# A two-helix minibinder against a head-tail adaptor protein

A leucine sits in a loop on the surface of today's target, the head-tail adaptor protein from Alphaproteobacteria. Around it lie glutamates, a stretch of strand and a short, alanine-rich helix. Facing this site is an 80-residue minibinder with two helices. Every structure and every change in binding we discuss is computed, and none is measured.

Here is the target: MRSGSLRDRVVFEAESLTPDGGGGNMRAWVAAVTTRGQFIPERGRERLETGRLEAALGGVLRVRSSAATRAITPEHRVTINGDVFQIRSVSNPDRRNKMIEMSVERGVAT

And here is the starting binder: PSPAEMVIMANQMMEPMYLPMQRRYYERRAQILAGLGPEERRRYEEENGDMGDAMDQAAAAYLRFRLRMLRLLRRIRAAQ

Co-folded model of the target and the binder:
Amino acid sequence: MRSGSLRDRVVFEAESLTPDGGGGNMRAWVAAVTTRGQFIPERGRERLETGRLEAALGGVLRVRSSAATRAITPEHRVTINGDVFQIRSVSNPDRRNKMIEMSVERGVAT
Amino acid sequence: PSPAEMVIMANQMMEPMYLPMQRRYYERRAQILAGLGPEERRRYEEENGDMGDAMDQAAAAYLRFRLRMLRLLRRIRAAQ
């Protein structure tokens, strides 16, 4: 129909290079690629087992394959509709595939 | 300046040249596509494919540049 299945706002970010002035680096991120995608939350095994009822712990993010999205690695991070996720893995089966799938996880890791 | 400072400066020179261009392109494209039906969208994508490919390649190049700079900075700091 329309591009309605790719409705989630996706921003891929690269780690800032700016020092924090205290002998370490700022944990800041700079937006590098903005696109649309489909976030498919995983069933929260940790939520069910721990009794947590908060936001999804992670899931699969699908974005259109392009030179830009093919350059994304687990060293980048992603915000999906404003929520920050770490990228665990990237599936990129071939150049003919229109989509790239990423396993993403909300966490405290930097 | 130290080697680490030179890496940071190189990135700071490149970042403002790239990021506003990418943001402007994406926002305009999203606005145009939001008003189009499937046939009109396909025509738009056909007519604007070269520009879209160029912008995607520029984003990829910028992402690779940033990752290279981050990795280099980490190596410099690890060598103390």
């Amino acid at each position: 129909m329309r591009s309605g299945s790719l409705r989630d706002r996706v921003v891929f970010e690269a780690e800032s290079l700016t020092p924090d002035g205290g002998g370490g680096n700022m944990r800041a991120w700079v937006a590098a690629v903005t696109t649309r995608g489909q976030f498919i939350p995983e069933r929260g095994r940790e939520r069910l087992e721990t009794g947590r009822l908060e936001a999804a712990l992670g899931g699969v993010l699908r974005v259109r394959s392009s030179a830009a999205t093919r350059a994304i690695t687990p060293e980048h991070r992603v915000t999906i509709n404003g929520d920050v996720f770490q990228i665990r893995s990237v599936s990129n089966p071939d150049r003919r595939n229109k989509m790239i799938e990423m396993s993403v996880e909300r966490g405290v890791a930097t | 300046p130290s080697p680490a400072e030179m890496v940071i400066m190189a990135n700071q020179m490149m970042e403002p040249m790239y990021l506003p261009m990418q943001r402007r392109y994406y926002e305009r494209r999203a606005q145009i596509l939001a008003g189009l039906g499937p046939e009109e969208r396909r025509r738009y994508e056909e007519e604007n494919g070269d520009m879209g490919d160029a912008m995607d390649q520029a984003a990829a190049a910028y992402l690779r540049f940033r990752l290279r700079m981050l990795r280099l900075l980490r190596r410099i700091r690890a060598a103390q």

Each trial edits the running best, initially this starting design. Edited residues always belong to the binder. Both chains have a Glu15, so I will say whose I mean.

## Along the binder's second helix

Trial 1 puts methionine in place of Leu63 and glutamine in place of Arg77. The leucine nestles against target Ala32, Val33, Ala71 and Ile72, while the arginine hydrogen-bonds to target Asn25. This pair, compared with the running best, is predicted to reduce affinity. No reliable placement emerges. That greasy patch may prefer a compact leucine, but either edit could be responsible.

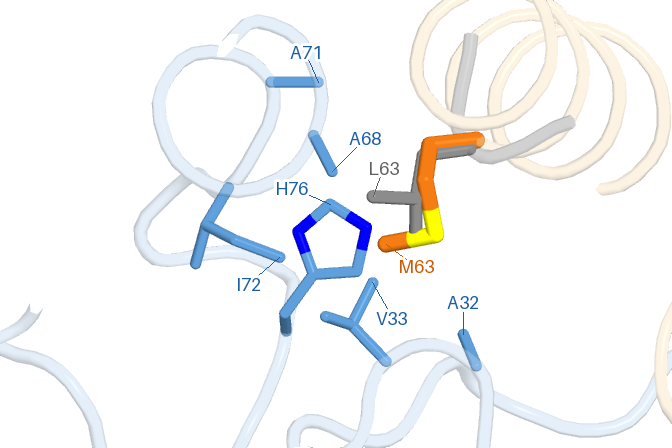
Methionine in place of Leu63 near target Ala32, Val33, Ala71 and Ile72, with the old side chain gray, the new one orange and target residues blue. Each close-up shows one of several predicted models, with close polar atoms joined by dashes; the text counts only contacts that most of the models share.

Trial 2 puts isoleucine in place of Leu67, which rests on target Glu75, and methionine in place of Leu70, which rests on target Glu15. All told, the variant is predicted to bind far more weakly. Its position on the target is uncertain. Both edits stay hydrophobic, so shape or helical preference may matter here.

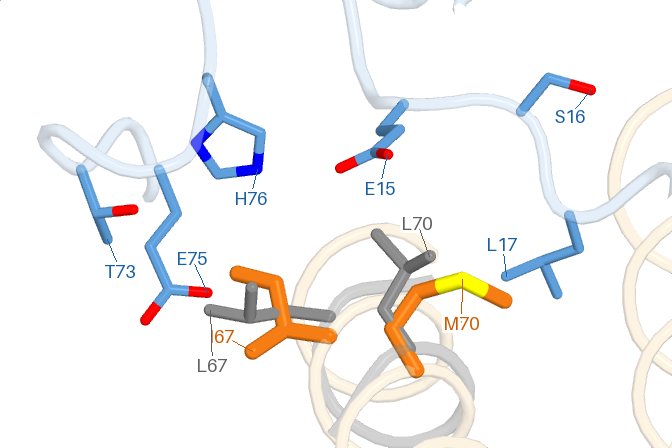
Isoleucine in place of Leu67 and methionine in place of Leu70, overlaid on the earlier pose near target Glu15, Leu17 and Glu75.

Trial 3 puts glutamine in place of Arg41, whose positive charge lies near target Arg64. The predicted affinity trails that of the running best by a wide margin. Again the complex cannot be placed with confidence. Removing a repulsion ought to help, so the contacts leave this unexplained.

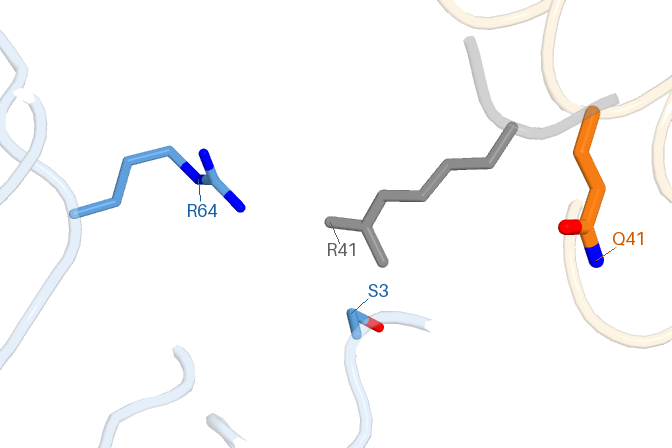
Glutamine in place of Arg41, overlaid on the earlier pose near target Ser3 and Arg64.

## The target's Leu17 loop and neighbouring strand

Trial 4 puts phenylalanine in place of Tyr26, which leans on target Thr34, and asparagine in place of Arg66, which hydrogen-bonds to the backbone of target Glu15. The modelled interaction gains considerable strength, and this becomes the running best. Phe26 only grazes Thr34, Asn66 keeps the backbone bond, and binder Glu15 now hydrogen-bonds to target Ser16. A shorter side chain at 66 may let the loop settle closer, though we cannot divide the credit.

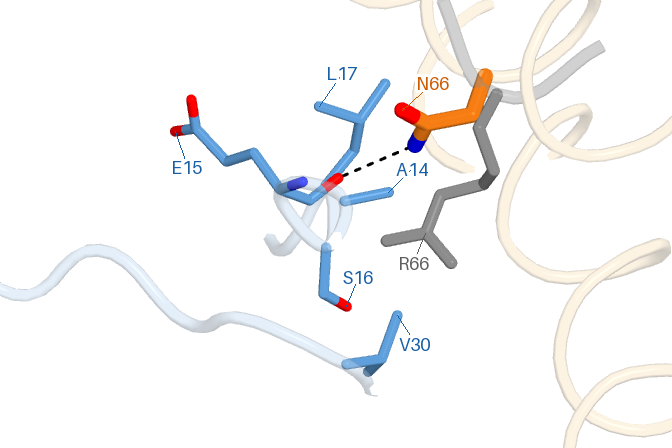
Asparagine in place of Arg66, with target Ala14, Glu15, Ser16 and Leu17.

Trial 5 puts glutamine in place of binder Glu15, the residue now bonded to target Ser16. Once glutamine is in, the binder is predicted to hold the target more loosely, so glutamate stays. Gln15 finds no lasting partner, and binder Asn11 leaves target Leu17. A charged carboxylate is probably the better acceptor for the serine's hydroxyl.

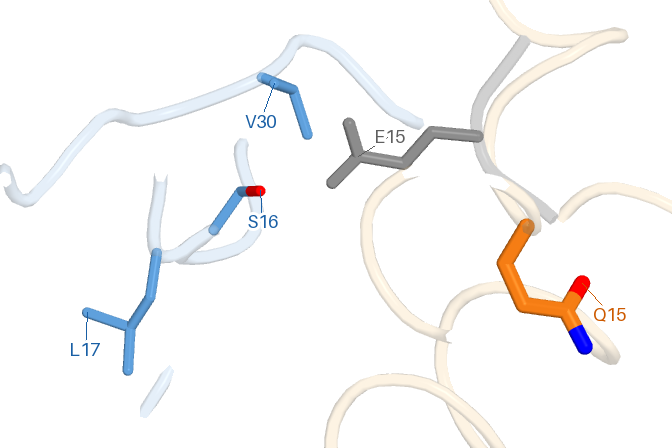
Glutamine in place of binder Glu15, with target Ser16, Leu17 and Val30.

Trial 6 puts lysine in place of Gln22 and glutamate in place of Gln57. These glutamines just brush target Ala32 and Ala67, respectively. The predicted verdict is a large setback. No dependable pose results. New charges beside small nonpolar residues may be costly, but such light contacts explain little.

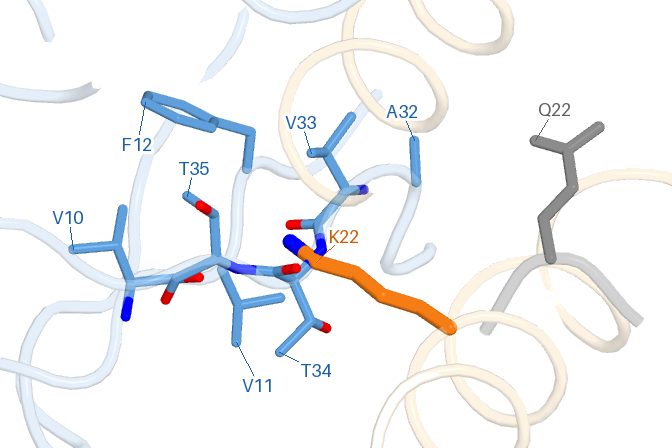
Lysine in place of Gln22, overlaid on the earlier pose near target Ala32, Val33 and Thr34.

Trial 7 puts methionine in place of Asn11, which lies against target Leu17, and again glutamate in place of Gln57, beside target Ala67. This pair is predicted to enhance affinity, and both edits carry forward. Met11 covers Leu17, and binder Gln12 and Glu15 join it there as binder Ile8 leaves the loop. Glu57 remains peripheral. Methionine plausibly suits a leucine better than an amide does, and Glu57's presence here casts suspicion on the lysine in trial 6.

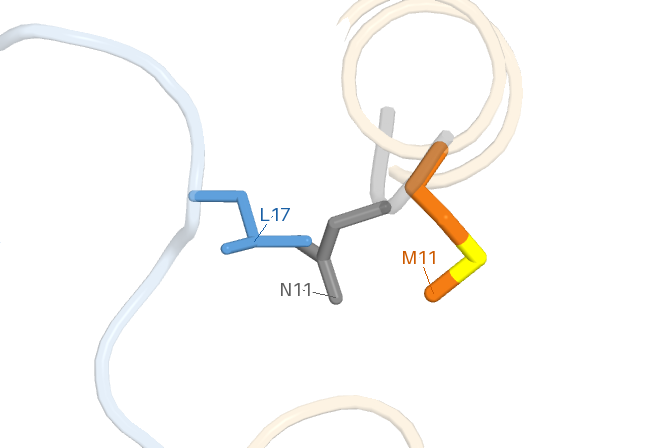
Methionine in place of Asn11, with target Leu17.

## The target's glutamates and their surroundings

Trial 8 puts phenylalanine in place of Leu19, which contacts target Val30, and histidine in place of Arg74, which forms a salt bridge with target Glu15 and sits near target Arg27. All told, predicted binding is much weaker. Phe19 shifts to target Ala31 and Ala32, binder Gln22 loses a hydrogen bond to the Ala32 backbone, and His74 holds nothing steadily. The ring may crowd the strand, while a short, mostly neutral histidine poorly replaces arginine.

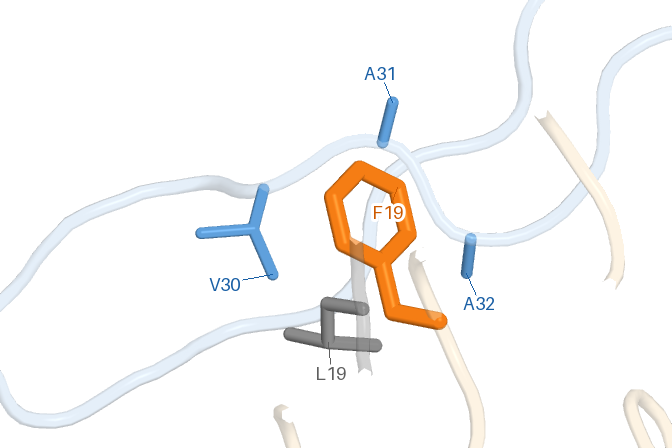
Phenylalanine in place of Leu19, with target Val30, Ala31 and Ala32.

Trial 9 combines glutamine in place of Arg41, near target Arg64, with proline in place of Leu67, which now touches target Glu75 and His76. The expected affinity falls far short of the running best. Gln41 has no stable contact, and Pro67 keeps only Glu75. Proline probably strains the helix, but the glutamine has already fared badly alone.

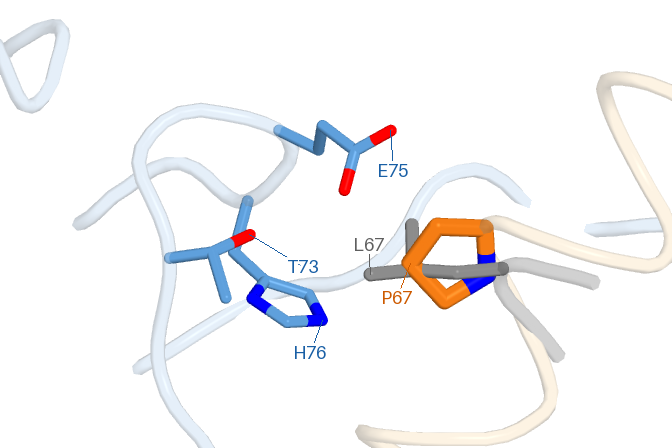
Proline in place of Leu67, with target Thr73, Glu75 and His76.

Trial 10 puts glutamate in place of Leu70, which lies across target Glu15 and Leu17. The modelled interaction loses a great deal of strength. No convincing pose is found. The likely cost is twofold: hydrophobic cover for Leu17 disappears, and a negative charge arrives beside a target glutamate.

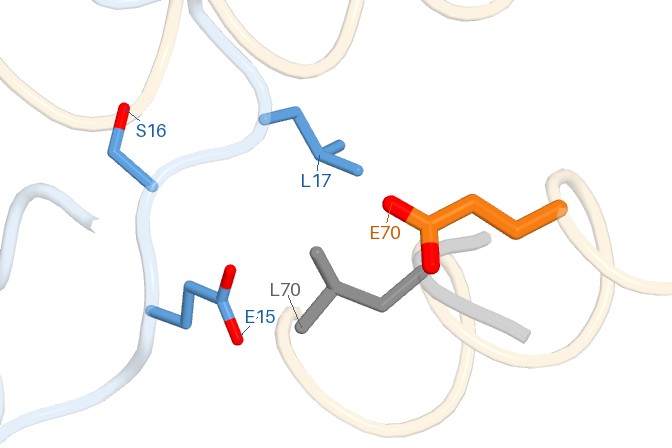
Glutamate in place of Leu70, overlaid on the earlier pose near target Glu15, Ser16 and Leu17.

Trial 11 puts tyrosine in place of Gln12, which touches target Leu17 and hydrogen-bonds to its backbone. With tyrosine in, the predicted hold is much looser. The ring moves to target Thr18, the backbone bond is gone, and binder Glu15 loses its bond to target Ser16. The loop seems to need polar partners that a bulky ring disrupts.

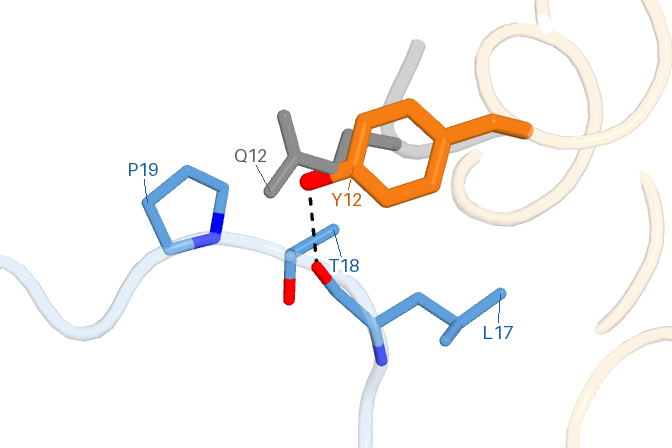
Tyrosine in place of Gln12, with target Leu17, Thr18 and Pro19.

Trial 12 puts phenylalanine in place of Leu67, against target Glu75 and His76. In summary, we have a major predicted setback. Phe67 keeps Glu75 but not His76, and the salt bridge from binder Arg71 to Glu75 breaks. The ring may disturb that neighbouring charge pair.

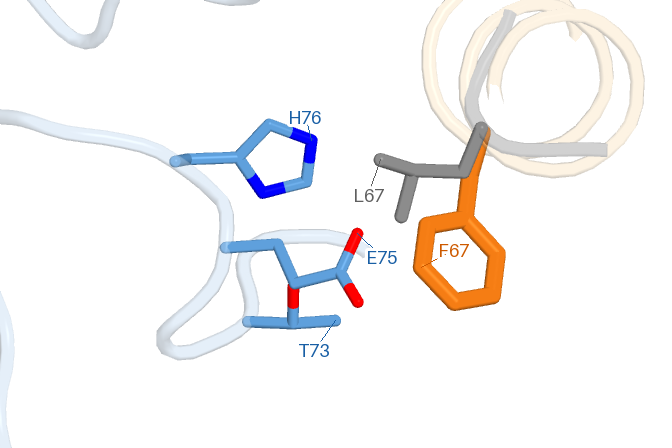
Phenylalanine in place of Leu67, with target Thr73, Glu75 and His76.

## Across the target's loop, strand and short helix

Trial 13 puts tyrosine in place of both Met11, on target Leu17, and Asn66, bonded to the backbone of target Glu15. Compared with the running best, the pair is predicted to reduce affinity sharply. Tyr66 spreads from target Ala14 to Leu17, adding a backbone bond, but Tyr11 hardly reaches Leu17 and binder Met69 loses it. The new contacts may come at the price of a snug fit.

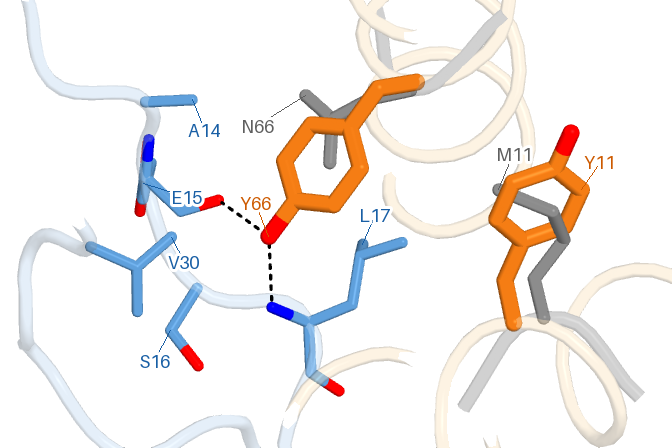
Tyrosine in place of Met11 and Asn66, with target Ala14, Glu15, Ser16 and Leu17.

Trial 14 puts asparagine in place of Phe26, which now lies on target Val33 and Thr34. All told, the variant is predicted to bind more strongly, and it becomes the running best. Asn26 only skims Thr34, and binder Glu27 and Ala30 release that threonine. Meanwhile binder Gln22 settles on target Ala32, and binder Glu15 gains a hydrogen bond to target Thr18. Less bulk here may let the first helix sit better against the loop.

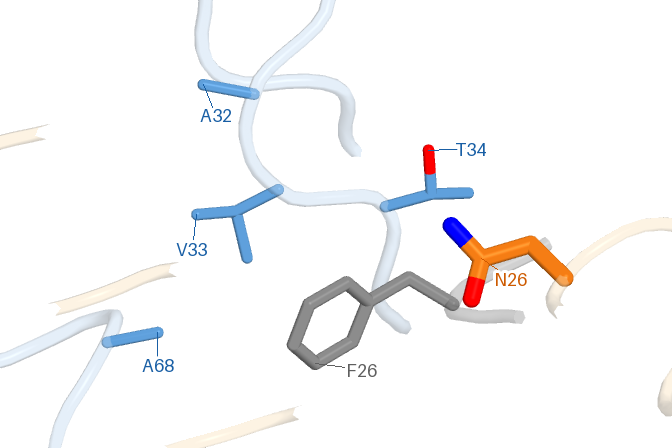
Asparagine in place of Phe26, with target Ala32, Val33 and Thr34.

Trial 15 puts tyrosine in place of Asn26, at the edge of target Thr34, and proline in place of Ala60, which meets target Ala67. The computed affinity lags far behind that of the running best. No trustworthy placement remains. Restored bulk and a proline inside a helix are both plausible causes.

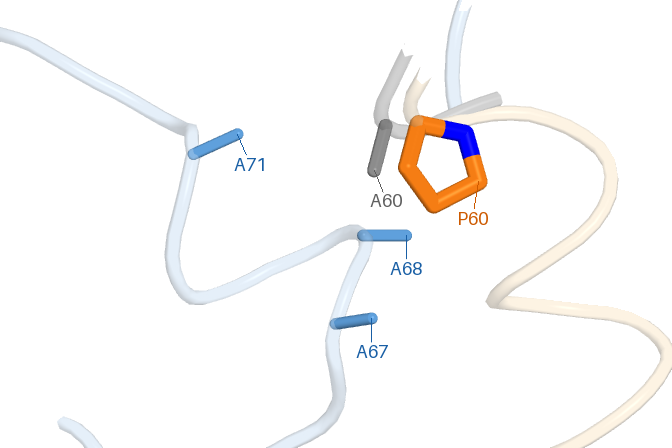
Proline in place of Ala60, overlaid or modelled beside target Ala67, Ala68 and Ala71.

Trial 16 puts lysine in place of Gln22, which touches target Ala32 and hydrogen-bonds to its backbone, and arginine in place of Leu70, on target Glu15 and Leu17. The predicted interaction weakens greatly. Lys22 still touches Ala32 but loses the bond. Arg70 forms salt bridges with target Glu15 and Glu75 yet abandons Leu17. Those bridges apparently cannot repay what the two edits give up.

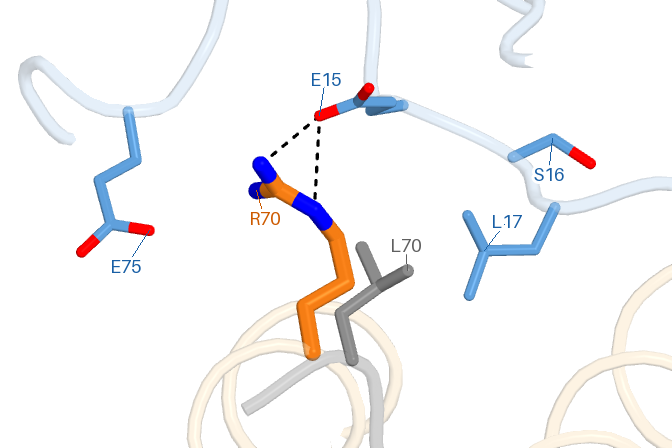
Arginine in place of Leu70, with target Glu15, Leu17 and Glu75.

Trial 17 puts tyrosine in place of Leu67, on target Glu75, and phenylalanine in place of Leu70, on target Glu15 and Leu17. With both rings in, the binder is expected to bind far more loosely. They keep those contacts and reach target Thr73 and Ser16, respectively, but binder Arg71 loses its bridge to Glu75. That echoes trial 12 and suggests a ring at 67 interferes.

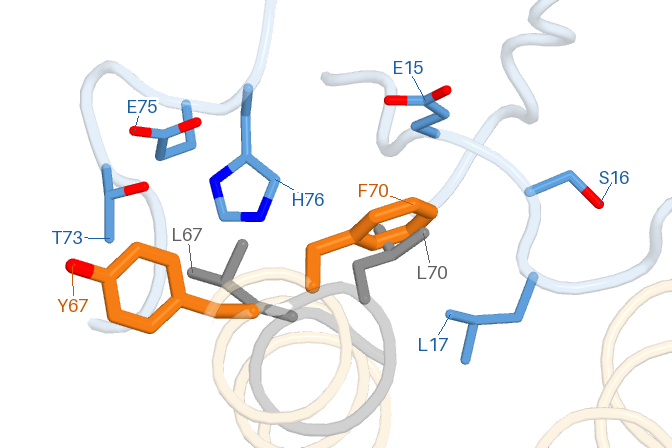
Tyrosine in place of Leu67 and phenylalanine in place of Leu70, with target Glu15, Leu17, Thr73 and Glu75.

Trial 18 puts asparagine in place of Met11, which covers target Leu17. The prediction is a setback, so methionine stays. Asn11 makes only glancing contact with target Ser16 and Leu17, and binder Met69 also leaves Leu17. This lone reversal supports methionine's share in the gain of trial 7, probably through hydrophobic packing.

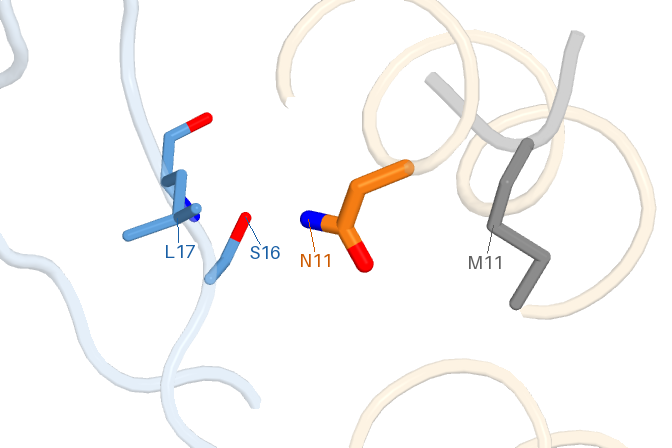
Asparagine in place of Met11, with target Ser16 and Leu17.

## The whole interface

The best design comes from trial 14 and carries Met11, Asn26, Glu57 and Asn66. It is predicted to bind far better than the start, with a confidently modelled interface.

Its sequence is: PSPAEMVIMAMQMMEPMYLPMQRRYNERRAQILAGLGPEERRRYEEENGDMGDAMDEAAAAYLRFNLRMLRLLRRIRAAQ

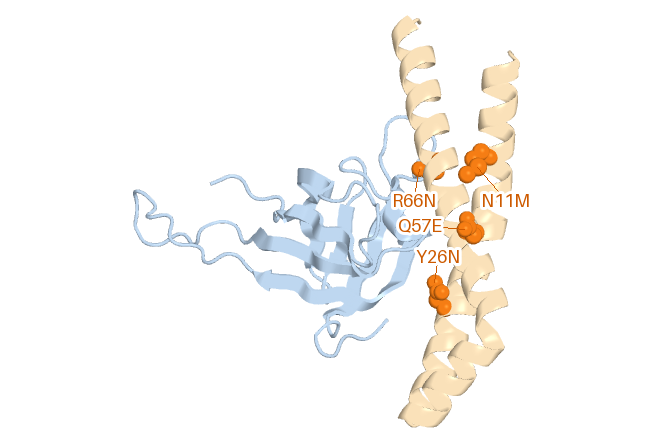
The final complex, with the target pale blue, the binder pale orange and side chains that differ from the start as orange spheres.

So what does this target want? The predictions favor flexible or aliphatic cover for target Leu17, from binder Met11, Met69 and Leu70. They favor polar partners along that loop and its approach, from binder Gln12, Glu15 and Asn66. Along the strand, binder Leu19 meets target Val30 and binder Gln22 bonds to the backbone of target Ala32, with a small polar residue preferred at binder position 26.

On the second helix, binder Asp56, Ala60 and Leu63 fit against the target's alanine-rich stretch, while binder Leu67, Arg71 and Arg74 engage target Glu75, with Arg74 also pairing with target Glu15. Binder Arg41 is worth keeping, for reasons the contacts do not reveal.

Single edits argue against rings at binder positions 12 and 67, a negative charge at 70 and a neutral amide at 11 or 15. Paired edits warn, less conclusively, against lysine at 22 and proline within the helix. Throughout, the predictions favor a close fit around the target's loop over simply adding bulk or salt bridges.